Q: What surface of the target does this binder cover?

A: The target is a DUF1376 domain-containing protein from a Betaproteobacteria bacterium. The minibinder lays two helices along the target's long C-terminal helix, while its N-terminal end reaches a neighboring patch of helices and loops. All structures and binding effects here are predictions, not measurements.

Q: Here is the target sequence: MSDAGYNFRSFTIPPHMLVALRRYVNERQRPGSFLQAVICNDLLLACGLADDDNLRNLPAFTGWLYNEAPSACWKSRENMEAWILEGDEQRAALAELHDQAAEARRQLERARCRT

And here is the 75-residue starting binder: HKMSDKEYKKKQARKNMKIALEILKDLEELLEEVEELLEEADAENKAEAKAIEKIIKSLLAKLFKVIAKLKKEMQ

Computed backbone of the complex, before any changes:
């Protein structure tokens, strides 16, 4: 299983961090605190939370957001929270419907067994 | 190239729409099955089958509301 990173000028996002970014953008899953700081445009917090590799490569993270991510999902905590909430609402509604359909199927199967 | 916010929202809505359509297929199959049960049931079992039918129709109505919103997001 191959998982390439992202290169931006001389900086790099390692594969495991890129997976987390893609989960956030594509699946609207809340990322860890360092990525939240970057997404929310909080430079001081991002620098304080970063390990040495992420700190050295910070321009690749911002480059990826600028070049690859929808502008609605970053630049502020308000944008990040709205991004996560919108995806969560529809996916949660579908998950609930799926569970309720499964319960209806069980009820029908019990009724058919009596007839 | 950078994917626009609108294009990204459309992509996410398409993923959710696939899930919604699978649930729709399941509910439509269940509705057919309960309608068959209603044709076969005696008076006591007919009441149970009608209750199940009502639940399935309610779930379909809720699902169509989600589908309508997803269609709007896909525009």
């Amino acid at each position: 299983m191959s998982d390439a990173g992202y290169n931006f000028r001389s900086f790099t996002i390692p594969p495991h961090m890129l997976v987390a970014l893609r989960r956030y953008v594509n699946e609207r899953q809340r990322p860890g605190s360092f990525l939240q700081a970057v997404i929310c445009n909080d430079l001081l917090l991002a620098c304080g939370l970063a390990d040495d590799d992420n700190l050295r490569n910070l321009p690749a993270f911002t480059g990826w957001l600028y070049n690859e991510a929808p502008s609605a999902c970053w630049k502020s905590r308000e944008n990040m929270e709205a991004w996560i909430l919108e995806g969560d609402e529809q996916r949660a509604a579908l998950a609930e419907l799926h569970d309720q359909a499964a319960e209806a199927r069980r009820q029908l199967e019990r009724a058919r067994c009596r007839t | 190239h950078k994917m626009s916010d609108k294009e990204y929202k459309k992509k996410q809505a398409r993923k959710n729409m696939k899930i919604a359509l699978e649930i729709l297929k399941d509910l439509e199959e269940l509705l057919e099955e309960v309608e068959e049960l209603l044709e076969e049931a005696d008076a006591e079992n007919k009441a149970e089958a009608k209750a199940i039918e009502k639940i399935i129709k309610s779930l379909l109505a809720k699902l169509f509301k989600v589908i309508a919103k997803l269609k709007k997001e896909m525009q």

What does the binder swap I19→N do?

A: It is computed to be neutral, so the start remains the running best. In the binder's first helix, I19 rests against target L94, which the polar asparagine only grazes. That hydrophobic contact appears dispensable here.

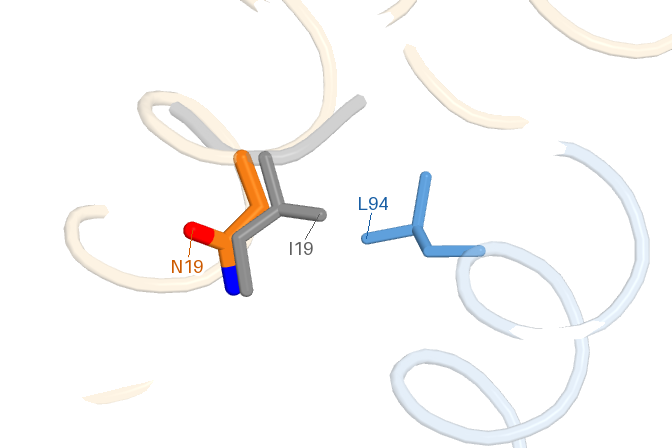
Binder swap I19→N beside target L94, with the old side chain gray, the new one orange and target residues blue. These views use one predicted model apiece and draw its polar contacts as dashes; the text counts only contacts that most of the models share.

Q: What about L70→F, in the second helix?

A: This variant is computed to be favorable and becomes the running best. Leucine only brushes target Q90, whereas phenylalanine reaches target L94, so the larger ring plausibly covers that hydrophobic spot better. Elsewhere, binder I23 replaces L59 against target L97, binder V66 leaves target L94, and binder E29 gains a salt bridge to target R105.

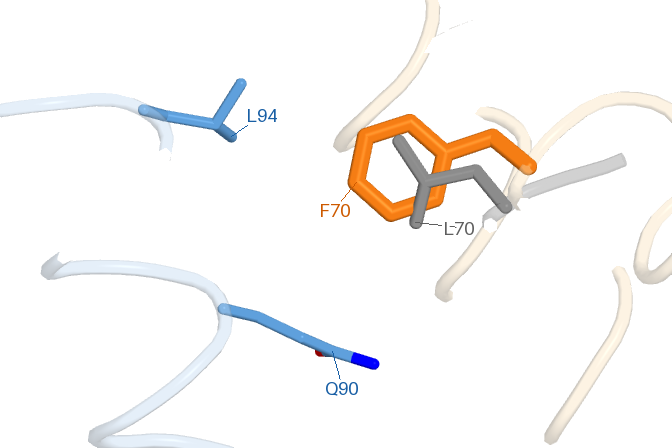
Binder swap L70→F with target Q90 and L94.

Q: How do I23→R and K62→R fare together?

A: The pair is computed to be unfavorable and is dropped. Binder I23 lies against target L94, L97 and H98; arginine keeps only H98, adding a hydrogen bond to it. Binder R62 retains target L97 and gains a salt bridge to E96 and a hydrogen bond to Q100. Lost hydrophobic contact may outweigh these polar gains, though neither swap is isolated.

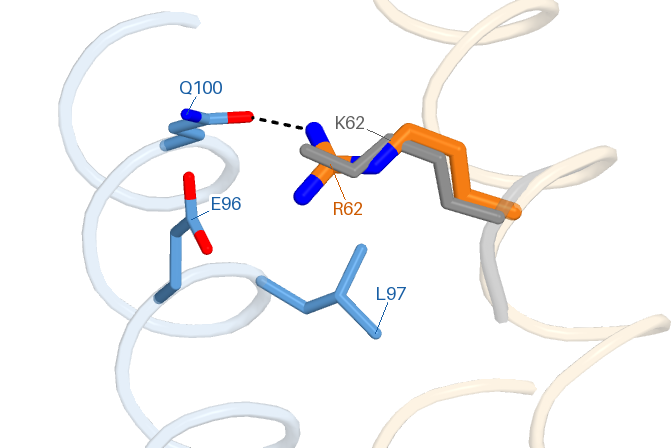
Binder swap K62→R with target E96, L97 and Q100.

Q: And Y8→A, Q12→L and N45→V?

A: Together they are computed to be favorable, and all three join the running best. In the first helix, binder Y8 touches target V25 and P70 and hydrogen-bonds to the E68 backbone; alanine instead sits against target W83. Binder M3 now contacts target P70 and pairs backbone to backbone with E68, perhaps using room the tyrosine vacates, while binder D5 loses some contacts.

Binder L12 lies against target E27, R28 and Q90, where glutamine made only glancing contact, and binder K9 gains a salt bridge to target E86. In the second helix, V45 settles against target A111 and T115. This variant alone cannot divide the credit.

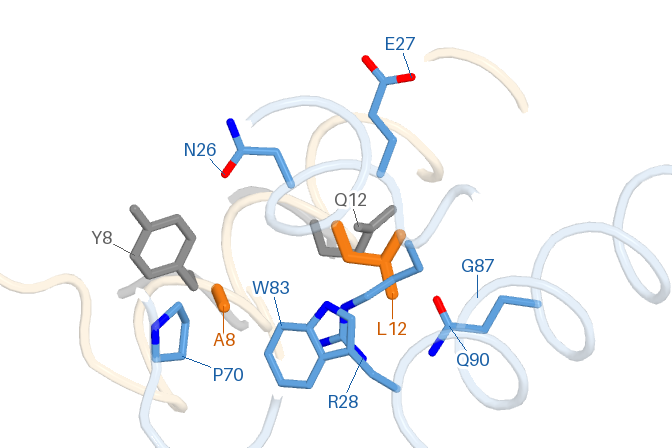
Binder swaps Y8→A and Q12→L with target E27, R28, P70, W83 and Q90.

Q: What comes of K11→R, L12→V and E29→P?

A: The set is computed to be unfavorable and is not kept. Binder R11 hydrogen-bonds to target N26, which lysine simply touches, but the shorter V12 keeps only target R28, losing E27 and Q90. Binder K9 and E33 also lose salt bridges to target E86 and R105, respectively. P29 gives up a faint contact with target R105, and proline lacks the backbone NH that a helix uses. Either lost packing or a disturbed helix could be responsible.

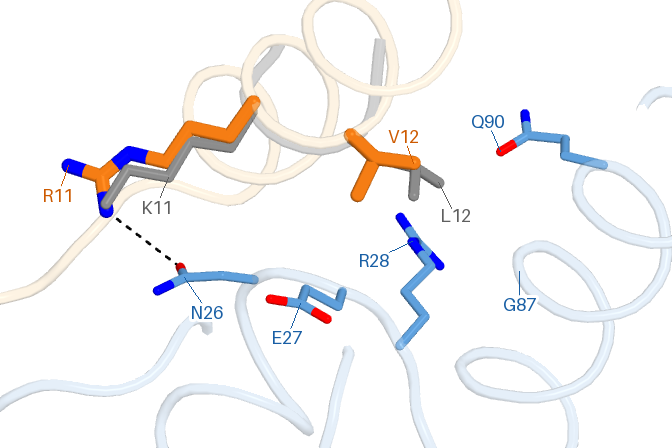
Binder swaps L12→V and K11→R with target N26, E27, R28 and Q90.

Q: What about M3→Q with E48→W?

A: They are computed to be neutral, leaving the running best unchanged. In the binder's N-terminal loop, Q3 keeps target P70 and the backbone bond to E68, trading contact with V25 for a hydrogen bond to N26. In the second helix, W48 loses the salt bridge to target R114 but spreads across R110, A111 and R114 and hydrogen-bonds to Q107. These exchanges may cancel.

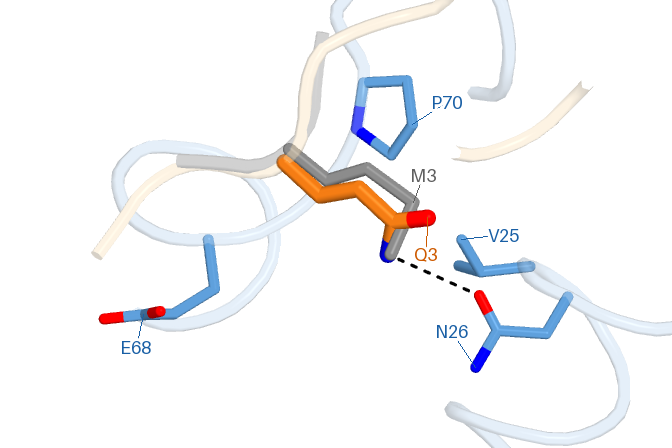
Binder swap M3→Q with target V25, N26, E68 and P70.

Q: And H1→S?

A: No real change is computed, so histidine stays. Both residues bond to target E68 through their backbone, which presumably makes the side chain unimportant. Binder K2 loses its contact with target E68 at no evident cost.

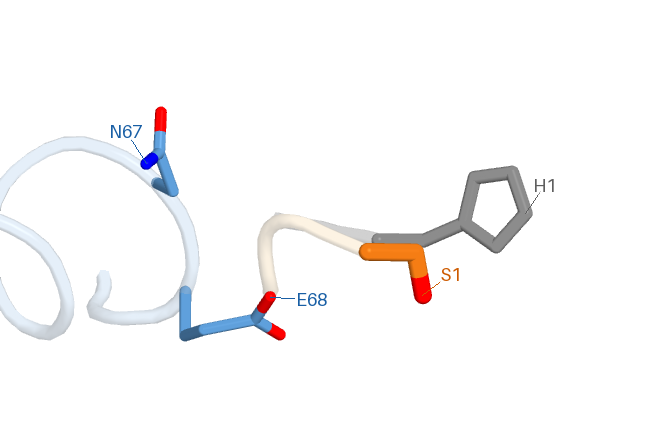
Binder swap H1→S with target N67 and E68.

Q: What does L12→A do?

A: It is computed to be unfavorable, and leucine stays. Alanine only skims target N26 and R28, giving up leucine's fit against E27, R28 and Q90, and binder K9 loses its bridge to target E86. This single swap shows that position 12 matters, probably because leucine can reach the carbon-rich stems of those polar side chains.

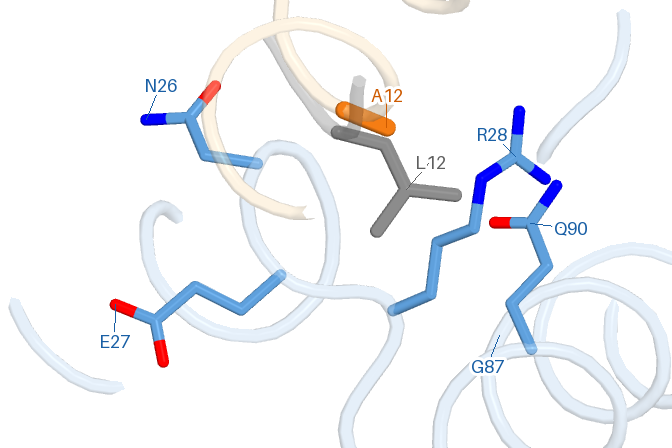
Binder swap L12→A with target N26, E27, R28 and Q90.

Q: How about A8→L with E29→S?

A: This variant is computed to be strongly unfavorable and is discarded. Binder L8 meets target V25 and P70 instead of W83. Binder M3 loses target P70 and its backbone bond to E68, while target E86 loses binder K9 and has the like-charged binder E73 nearby. Position 29 hardly reaches target R105 either way, so crowding by L8 is the likelier cause, though it is not isolated.

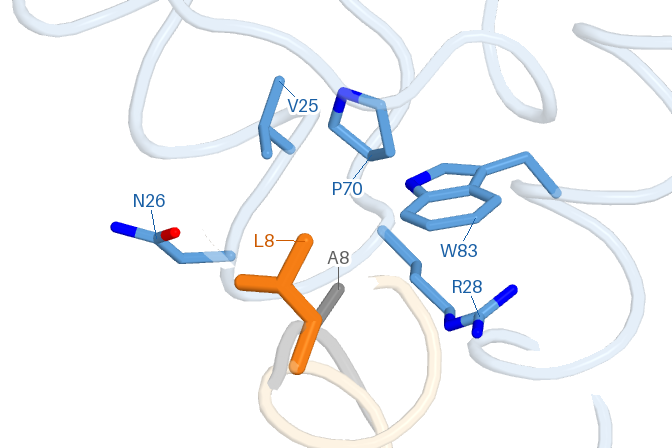
Binder swap A8→L with target V25, P70 and W83.

Q: And D5→W with E33→L?

A: The result is computed to be neutral, and neither is kept. Early in the first helix, W5 exchanges hydrogen bonds to the backbone of target S71 and A72 for contact with W83. Farther along, L33 keeps target L108 and loses salt bridges to R105 and R112, but also removes a negative charge near target E109. Binder E29 takes over the R105 bridge, which may help compensate.

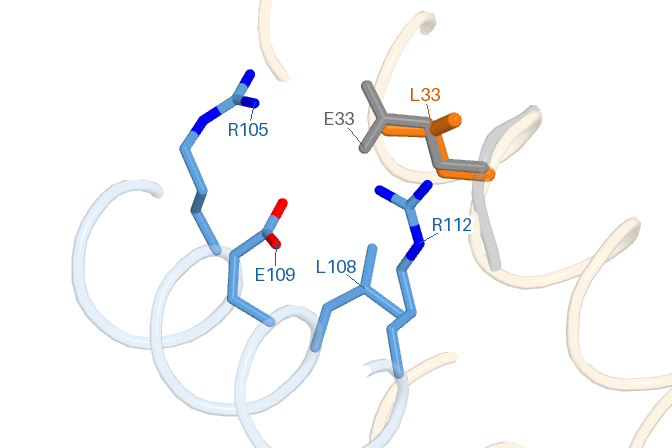
Binder swap E33→L with target R105, L108, E109 and R112.

Q: What about I19→V?

A: It too is computed to be neutral, so the running best stands. Valine is one carbon smaller but still rests against target L94, apparently doing the same job.

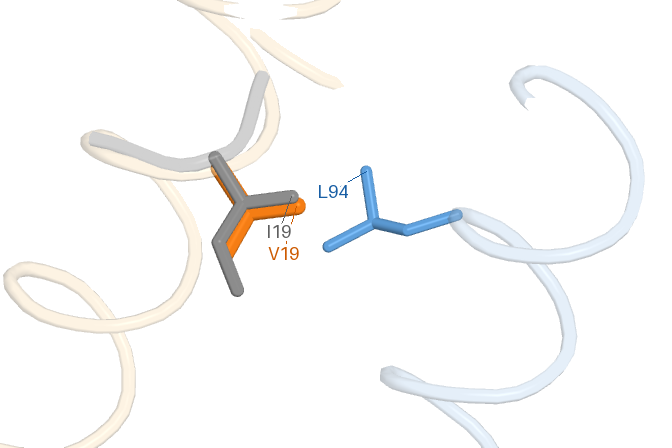
Binder swap I19→V with target L94.

Q: And K15→L together with I19→V?

A: This pair is computed to be favorable, and both enter the running best. Binder position 15 still touches target E27, and position 19 still touches target L94. Since I19→V alone is neutral, the gain probably comes from L15 or the combination. The unchanged contacts do not explain it.

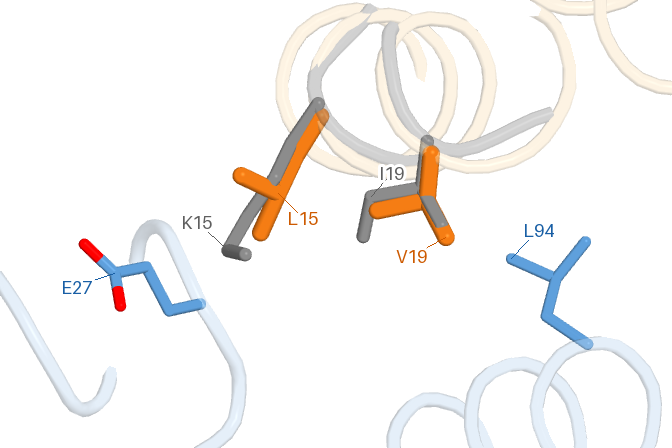
Binder swaps K15→L and I19→V with target E27 and L94.

Q: What happens with H1→S and E39→K?

A: They are computed to make no appreciable difference and are left out. Binder S1 preserves the backbone bond to target E68. Position 39, in the first helix, has no lasting target contact with either charge.

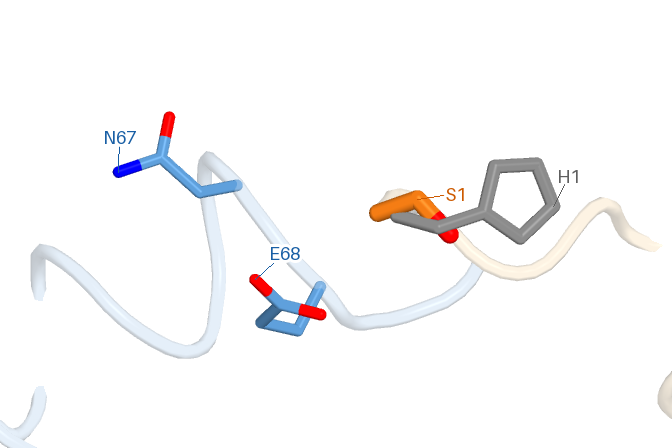
Binder swap H1→S beside target N67 and E68.

Q: How do S4→T and F64→N fare?

A: The computed effect is neutral, so neither carries forward. Binder loop position 4 only grazes target P70 with either side chain, and position 64, in the second helix, stays out of the interface. Binder L30 and L37 replace E33 against target L108, without evident benefit.

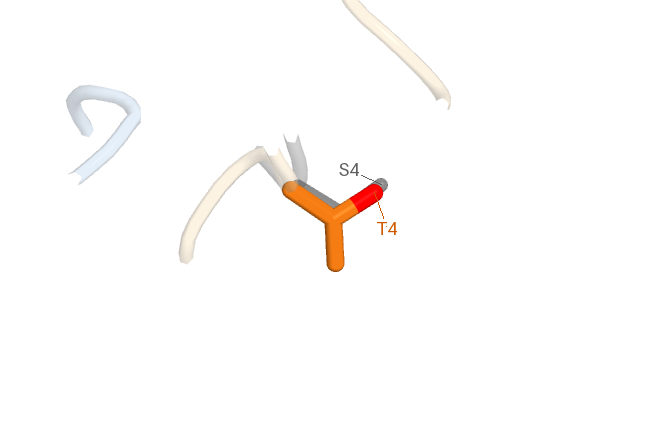
Binder swap S4→T, with no target residue near enough to draw.

Q: What about A8→V and L12→Q?

A: The combination is computed to be strongly unfavorable and is rejected. Binder V8 touches target P70 and W83, as alanine does in the running best. Binder Q12 trades leucine's contacts with target E86 and Q90 for hydrogen bonds to R28 and the backbone of V25 and N26. Meanwhile, binder M3 loses target V25, P70 and the E68 backbone bond. Extra bulk at position 8 may dislodge that loop, but losing L12 may also contribute.

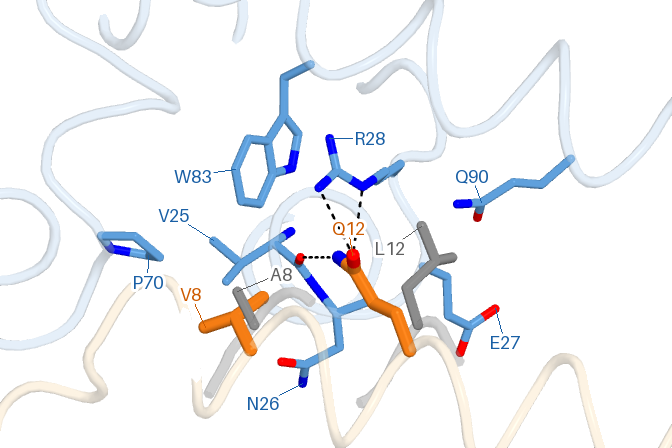
Binder swaps L12→Q and A8→V with target V25, N26, R28, P70, W83 and Q90.

Q: And S4→T with I55→T?

A: This variant is computed to be neutral and is set aside. Binder T4 skims target P70 as serine does. In the second helix, I55 scarcely reaches target A104 and Q107, so threonine presumably forfeits little by losing them.

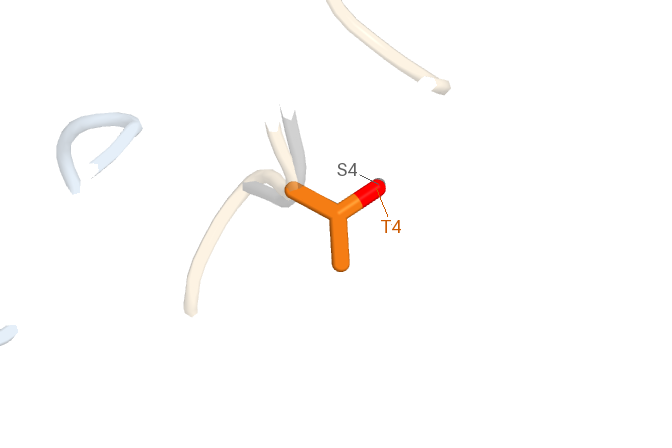
Binder swap S4→T, with no target residue close enough to show.

Q: What do H1→S, S4→T and L38→I do?

A: Their computed effect is neutral, and the running best holds. The binder loop keeps its backbone bond to target E68 and its light touch on P70. At position 38, in the first helix, neither side chain steadily engages the target.

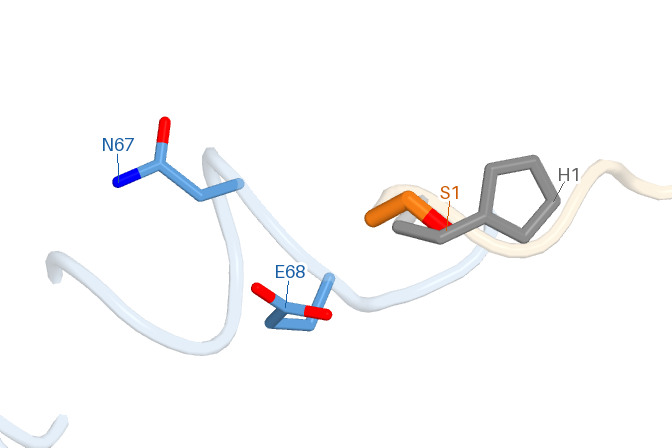
Binder swap H1→S near target N67 and E68.

Q: Which design is best overall?

A: It carries Y8→A, Q12→L, K15→L, I19→V, N45→V and L70→F. Compared with the start, it is computed to be strongly favorable, and its interface is predicted with confidence. Its sequence is: HKMSDKEAKKKLARLNMKVALEILKDLEELLEEVEELLEEADAEVKAEAKAIEKIIKSLLAKLFKVIAKFKKEMQ

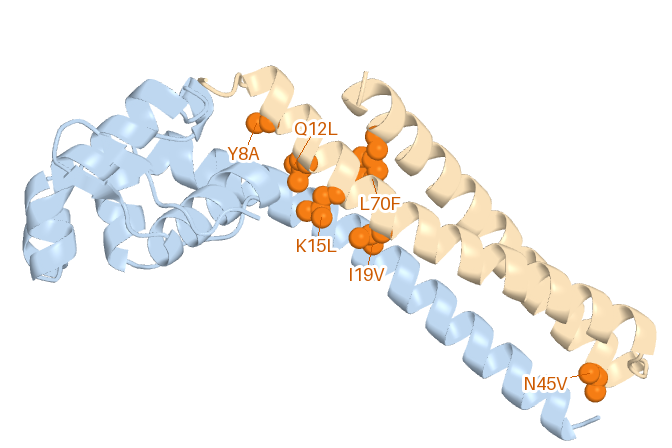
The final complex, with the target pale blue, the binder pale orange and side chains that differ from the start as orange spheres.

Q: So what does this target want from a binder?

A: Near the binder's N-terminus, the predictions favor a small alanine at position 8 against target P70 and W83, and leucine at 12 against target R28 and Q90. Leucine at 15, beside target E27, probably helps too. These accompany a backbone bond from binder position 3 to target E68 and a salt bridge from binder K9 to target E86.

Along the long target helix, they favor hydrophobic cover: binder F70 on target L94, I23 on target L94 and H98, and possibly V45 on target A111 and T115. Binder position 19 accepts isoleucine, valine or asparagine, and positions 1 and 4 tolerate the swaps tried.

The predictions argue against shrinking binder L12 and, less directly because those swaps come in groups, against enlarging A8, placing arginine at 23 or putting proline at 29. In these variants, added hydrogen bonds are not predicted to improve binding when they come with lost hydrophobic contact.